The target was an ABM domain-containing protein from Francisella, and the sequence used may be just one domain of it. The site spanned helices and strands, offering both hydrophobic side chains and backbone groups available for hydrogen bonding.

Target sequence: MSEKIIVFVRLDSKNGRNSELYELAKKLIEPINSELGCIHYELGCNKDGTVFEVITFTDENSHKVHMDSKHVQNFLAEIKDLDVEIEIEKFKACT

Starting nanobody (VHH) sequence: DVQLQASGGGSVQAGGSLRLSCVASQNVAILIAVGWYRQVPGSQRERVALIIGRVIFTAGSVEGRFTISRDNAKNSIYLQMNNLKPEDSAVYYCRATYDRSYWGQGTQVTVSS

Here is the predicted structure of the unmutated complex.
Amino acid sequence: MSEKIIVFVRLDSKNGRNSELYELAKKLIEPINSELGCIHYELGCNKDGTVFEVITFTDENSHKVHMDSKHVQNFLAEIKDLDVEIEIEKFKACT
Amino acid sequence: DVQLQASGGGSVQAGGSLRLSCVASQNVAILIAVGWYRQVPGSQRERVALIIGRVIFTAGSVEGRFTISRDNAKNSIYLQMNNLKPEDSAVYYCRATYDRSYWGQGTQVTVSS
């Protein structure tokens, strides 16, 4: 029985383009919520404009499918010029 | 945890080449992201190159000169550095992300004019 995977992502444009970054990230809301292995997806930002995502997947494979998806790979390509620092942390659900 | 061992630094004249290597304790195929960063004393680490999935991020200052790659069979991440300039002098750190980001110990690159 596979454990749920919770992923936290922090995105920060080092050249001050967090508003543009957030607008690009909003394009992910519908495709991510349509992934079969995505249980929950939240997108937000803090006061300084840093972008945060919290995603819950049914299992590790669902997280891998998400990372390999066209919508995630397209997003990563779109942010190339925004000098984005990307931090990813994942953990298994505690039950 | 992921352990990273970086090597390949050294001194070279401007225009020269170096290849940095980073050996990971985890199979590099399962890593979410792998990359190279550099740091000059007194500055924050800056991203030089990063692979996430199939997308490669390369800093504009090194584009066309530096190439990141990974070799899953050797559990290794490489940075090929061509046409080196004095401003490329820094400590280079490899980075890998599995459950969080892990960093190597760094390898010094010194480019003399």
């Amino acid at each position: 029985m596979s454990e749920k995977i919770i992923v936290f992502v922090r995105l920060d444009s080092k050249n001050g383009r967090n508003s543009e970054l957030y607008e690009l990230a909003k394009k992910l809301i519908e495709p991510i919520n349509s992934e079969l292995g995505c249980i929950h997806y939240e997108l937000g930002c803090n006061k300084d404009g840093t972008v945060f995502e919290v995603i819950t997947f049914t299992d590790e494979n669902s997280h891998k499918v998400h990372m390999d998806s066209k919508h995630v790979q397209n997003f990563l390509a779109e942010i190339k010029d925004l000098d984005v620092e990307i931090e990813i942390e994942k953990f298994k659900a505690c039950t | 945890d992921v352990q990273l061992q970086a090597s390949g630094g050294g001194s070279v004249q401007a225009g020269g080449s170096l290849r940095l290597s980073c050996v990971a304790s985890q199979n590099v195929a399962i890593l979410i992201a792998v990359g190279w960063y550099r740091q000059v004393p007194g500055s924050q680490r800056e991203r030089v190159a990063l692979i996430i999935g199939r997308v490669i991020f390369t800093a504009g200052s090194v584009e066309g000169r530096f190439t990141i790659s990974r070799d899953n069979a050797k559990n290794s991440i490489y940075l090929q550095m061509n046409n080196l300039k004095p401003e490329d002098s820094a400590v280079y750190y490899c980075r890998a992300t599995y459950d969080r980001s892990y960093w190597g110990q760094g390898t010094q690159v010194t480019v003399s004019s």

All structures and binding outcomes here were computed rather than measured, and may be mistaken. Numbering runs sequentially along each chain, not by an antibody scheme.

At the start, the nanobody's CDR2 lay mainly against the helical part of the site, where Ile52, Val55 and Phe57 gathered around target Leu76. CDR3 followed the target strand from Ile86 to Lys90. Ile32 contributed packing from CDR1, and framework Arg47 hydrogen-bonded to the backbone of target Val84.

The first mutant, G53Y in CDR2, reduced predicted binding. Gly53 had only grazed target Gln73, and with tyrosine the complex could not be modelled reliably. There may have been too little room for a ring.

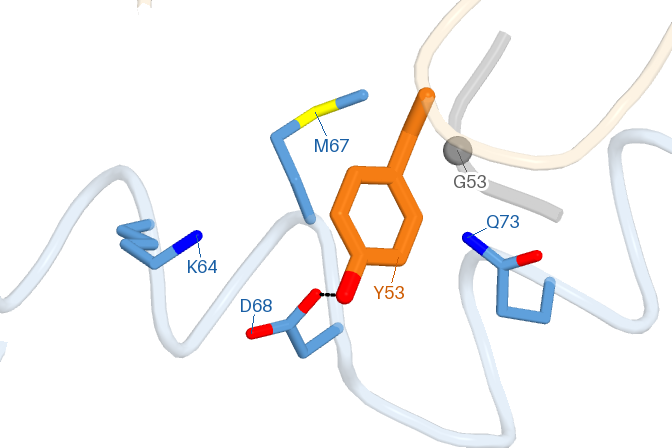
G53Y beside target Met67, Asp68 and Gln73, with the old side chain gray, the new one orange and target residues blue. Dashes in these pictures mark polar contacts in a single prediction; only those that persist from model to model count as bonds in the text.

With I32Y in CDR1, predicted binding was reduced. Isoleucine had nestled against target His63, Met67 and Ile88, whereas the mutant found no dependable placement. That patch probably suited a compact aliphatic group better than a long, polar-tipped ring.

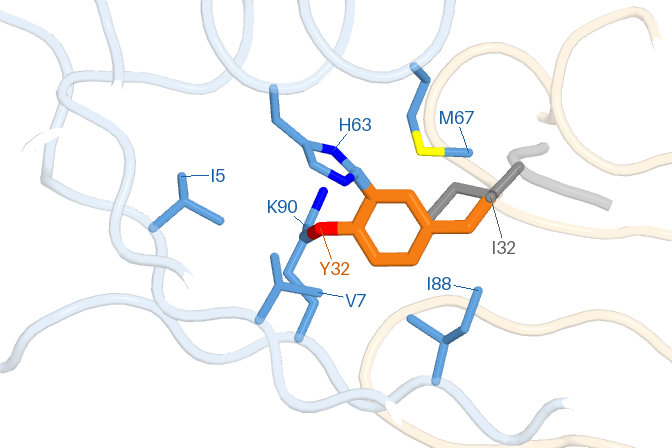
I32Y among target His63, Met67 and Ile88.

The CDR3 pair R95Y/T97F lowered predicted binding. Arg95 had made a salt bridge to target Glu87 and a hydrogen bond to the Ile86 backbone, while Thr97 rested on target Ile88. Lost charge or added bulk could have been responsible, but the mutant's geometry was too uncertain to tell.

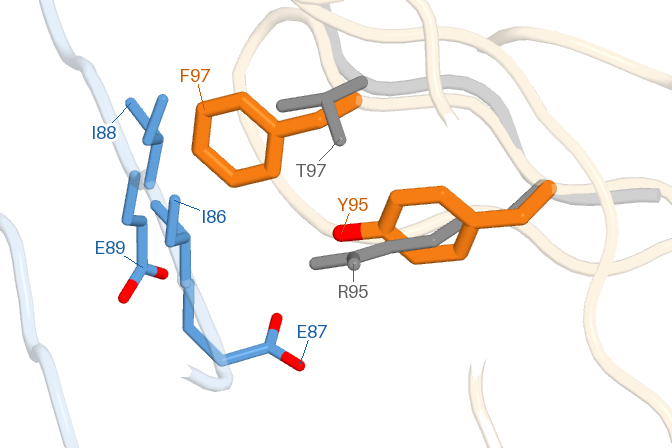
R95Y/T97F laid onto the earlier design's pose, along target Ile86 to Glu89.

F57I/Y98V, spanning CDR2 and CDR3, weakened predicted binding. Phe57 had covered target Leu76, Ile79 and Lys80, and Tyr98 had leaned on target Lys90. Smaller, branched side chains presumably covered less of these surfaces, although no trustworthy model emerged.

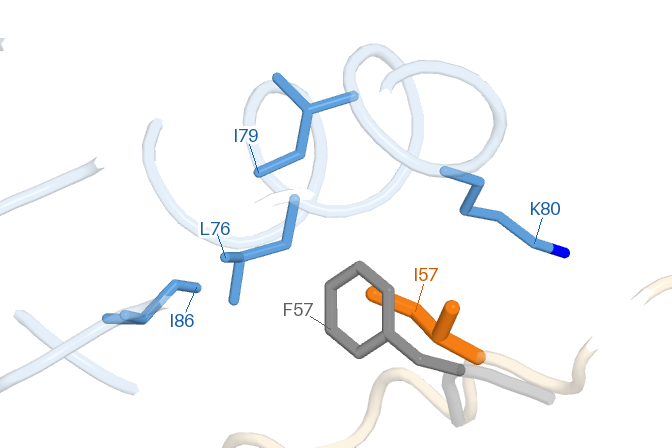
F57I near target Leu76, Ile79, Lys80 and Ile86.

For R54H/F57W in CDR2, predicted binding fell. Arg54 had hydrogen-bonded to the backbone of target Asp68 and contacted Gln73. Histidine shortened that side chain while tryptophan enlarged the ring facing target Leu76, and without a reliable structure neither could be singled out.

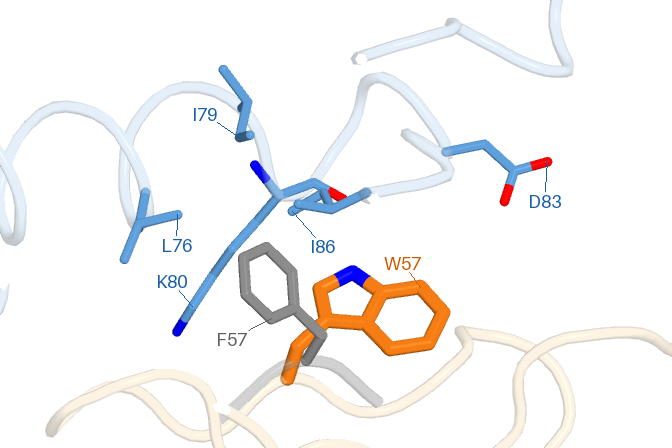
F57W laid onto the earlier design's pose, near target Leu76, Ile79 and Lys80.

G53S improved predicted binding and became the best design so far. Where glycine had hardly engaged, serine hydrogen-bonded to target Gln73 and the backbone of target Met67. This apparently outweighed the loss of hydrogen bonds from the Arg54 backbone to target Gln73 and from Arg95 to target Ile86. A small hydroxyl-bearing side chain seemed to fit where tyrosine had not.

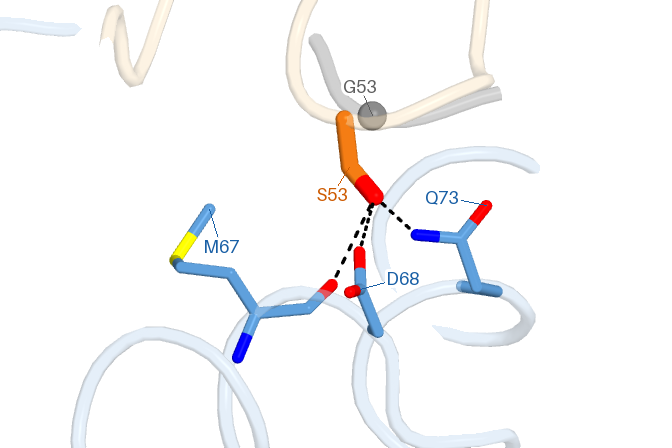
G53S with target Met67, Asp68 and Gln73.

Adding I30D/S101A to that design greatly improved predicted binding, and both substitutions were kept. In CDR1, Ile30 had lacked a stable partner, whereas Asp30 formed a salt bridge with target Lys64. In CDR3, Ala101 gave up serine's faint contact with target Glu87. Ser53 also took over from Ile32 in packing against target Met67, and Thr97 regained its contact with target Ile88. The new charge pair was a plausible cause, but neither substitution was tested alone.

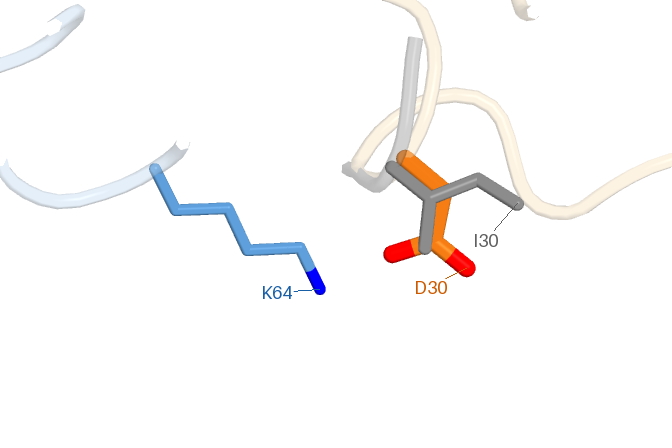
I30D and target Lys64.

R54M/R100Y sharply reduced predicted binding. Arg54, which by then formed a salt bridge with target Asp68, gave way to a methionine lying against target Gln73. In CDR3, Tyr100 packed against target Glu89, which arginine had only brushed. Removing positive charges near acidic residues may have cost more than the packing returned, though the two effects were not separated.

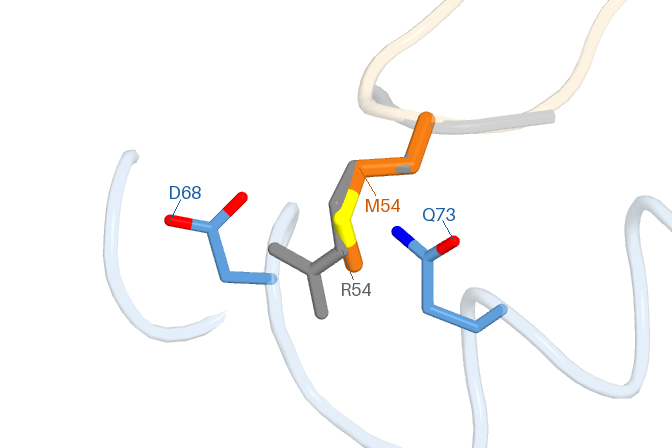
R54M near target Asp68 and Gln73.

With R54A/D99W, predicted binding improved, making this mutant the best design so far. In CDR3, Trp99 kept aspartate's main-chain hydrogen bond to the backbone of target Lys90 and added packing against target Ile5, Lys90, Phe91 and Lys92. Ala54 surrendered the salt bridge to target Asp68. Meanwhile, Tyr98 gained a hydrogen bond to target Glu60, and Ser53 traded packing against target Met67 for a renewed hydrogen bond to Gln73. The broad indole ring may have more than repaid the lost charge pair, but the result belonged to both substitutions together.

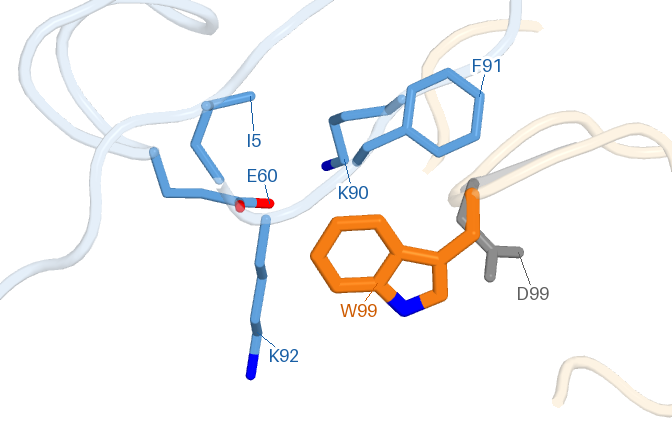
D99W among target Ile5, Glu60, Lys90, Phe91 and Lys92.

F57L reduced predicted binding. Phenylalanine had reached target Leu76, Ile79, Lys80 and Ile86, but leucine retained only Lys80, and the backbone of binder Ile56 lost its hydrogen bond to that lysine. New contacts from Ile52 and Ser53 to target Met67 did not compensate. Hydrophobicity alone seemed insufficient without the ring's reach.

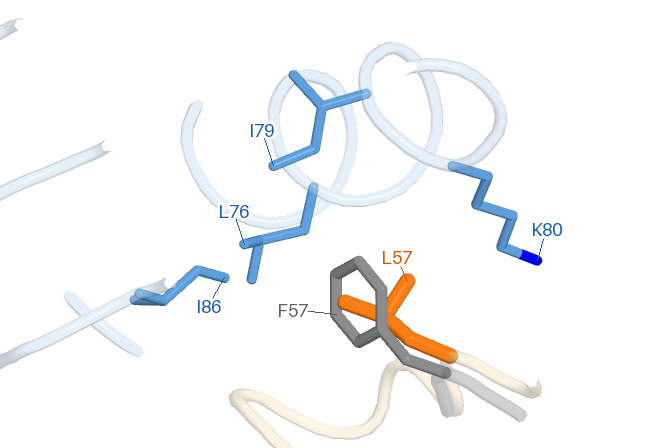
F57L facing target Leu76, Ile79, Lys80 and Ile86.

The CDR2 substitution I52L left predicted binding essentially unchanged and was not kept. Leucine preserved the contacts with target Leu76 and Ile86 and also reached Met67. Either isomer appeared to serve this hydrophobic patch, and the extra contact brought no clear benefit.

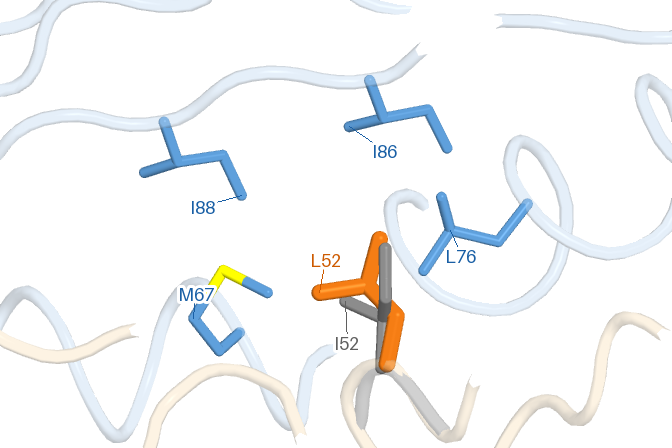
I52L among target Met67, Leu76, Ile86 and Ile88.

F57N caused a large drop in predicted binding. Asparagine merely skimmed target Lys80, abandoning the hydrophobic residues that phenylalanine had covered. A short polar amide was probably a poor match for them, and a new salt bridge from binder Arg47 to target Asp83 did not make up the difference.

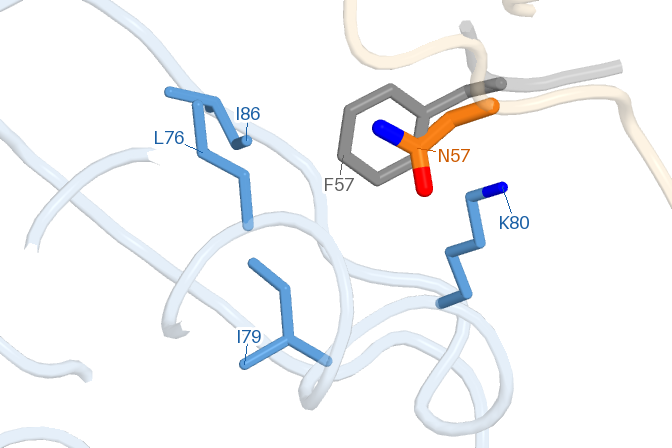
F57N beside target Leu76, Ile79, Lys80 and Ile86.

With F57E, predicted binding was also strongly reduced. Glutamate could in principle have paired with target Lys80, but it scarcely met that residue, and the ring's packing was gone. Although Ser53 gained contact with target Met67, the result suggested that position 57 needed nonpolar surface more than complementary charge.

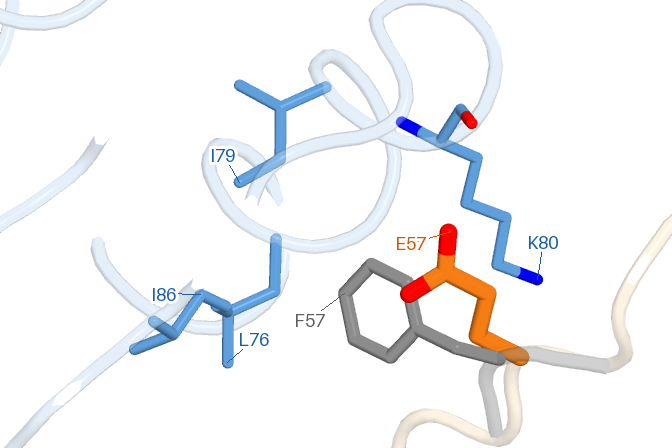
F57E with target Leu76, Ile79, Lys80 and Ile86.

S53L/V55N in CDR2 cut predicted binding severely, leaving no convincing bound arrangement. Leucine lacked the hydroxyl of Ser53, which had bonded to target Met67 and Gln73, while asparagine put a polar group where Val55 had lain against target Gln73 and Leu76. Either mismatch could have mattered.

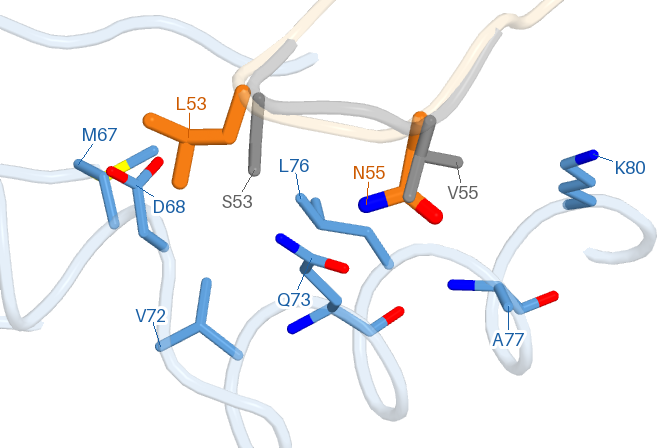
S53L/V55N laid onto the earlier design's pose, near target Met67, Gln73 and Leu76.

After W99K, predicted binding was greatly reduced. The backbone hydrogen bond with target Lys90 survived, but tryptophan's packing vanished, as did the bond from Tyr98 to target Glu60. This single substitution supported the ring's importance, although repulsion from target Lys90 and Lys92 may have added to the loss.

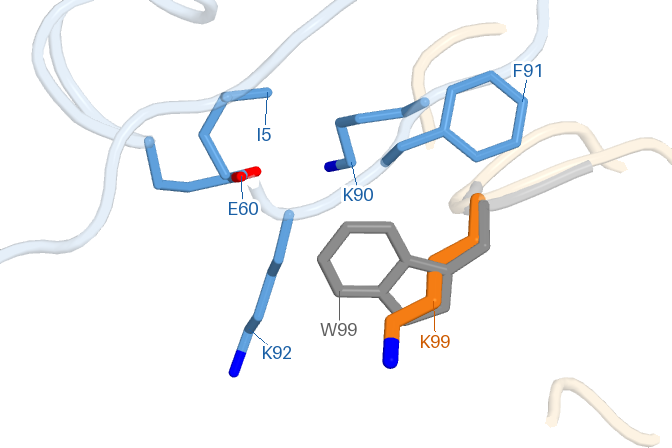
W99K near target Ile5, Glu60, Lys90, Phe91 and Lys92.

A54L made no appreciable difference to predicted binding, so alanine stayed. Leucine packed against target Gln73, which alanine had only grazed, but Ser53 lost its hydrogen bond to the same residue. The gain and loss may have cancelled.

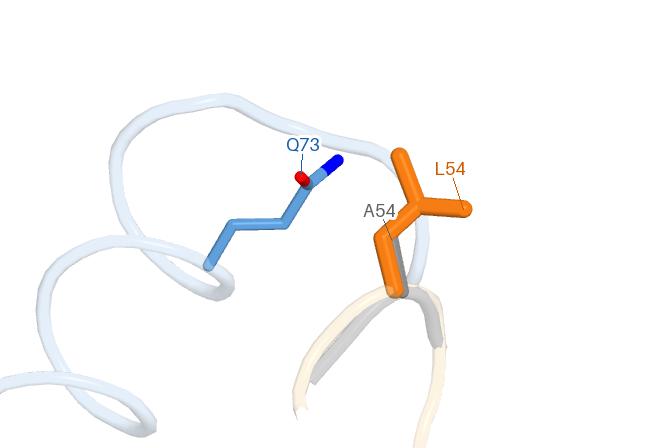
A54L and target Gln73.

I52V/S53D reduced predicted binding by a wide margin, and the nanobody could not be placed with confidence. Valine shortened the side chain that had reached target Leu76 and Ile86. Aspartate, normally unable to donate a hydrogen bond as serine does, brought negative charge toward the target's Met67 backbone and Asp68. Either change, or both, could explain the loss.

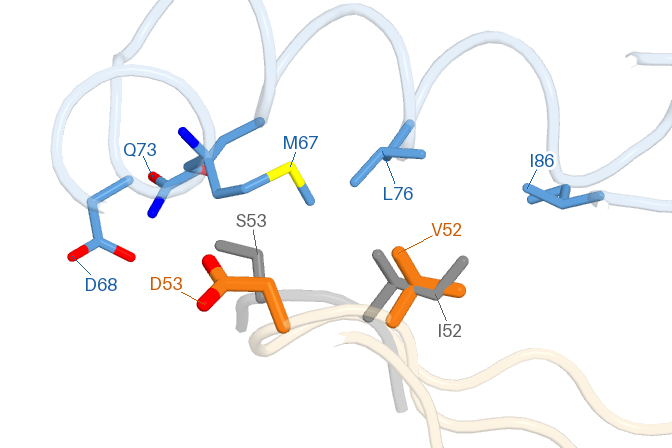
I52V/S53D laid onto the earlier design's pose, near target Met67, Asp68, Leu76 and Ile86.

The best design overall carried I30D/G53S/R54A/D99W/S101A. Its predicted binding was greatly improved over the start, and its interface was modelled with confidence.

Final sequence: DVQLQASGGGSVQAGGSLRLSCVASQNVADLIAVGWYRQVPGSQRERVALIISAVIFTAGSVEGRFTISRDNAKNSIYLQMNNLKPEDSAVYYCRATYWRAYWGQGTQVTVSS

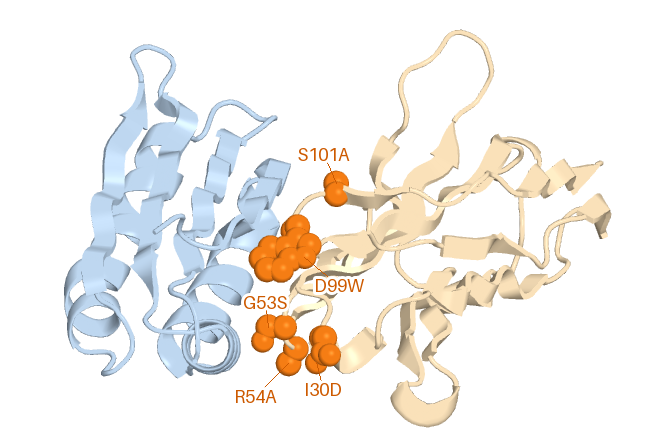
The whole final complex, with the target pale blue, the binder pale orange and side chains that differ from the start as orange spheres.

Taken together, the predictions favored a binder with two aromatic anchors: Phe57 against target Leu76, Ile79, Lys80 and Ile86, and Trp99 against target Ile5 and Lys90 to Lys92. They also favored a small hydrogen-bonding serine at 53, isoleucine over tyrosine at 32, and either isoleucine or leucine at 52. Asp30 opposite target Lys64, Arg95 opposite target Glu87 and a nonpolar Val55 were supported only by paired substitutions, while position 54 accepted alanine and leucine about equally. The changes to avoid, by these predictions, were smaller or polar replacements for Phe57, lysine at 99, and bulk, or possibly negative charge, at 53.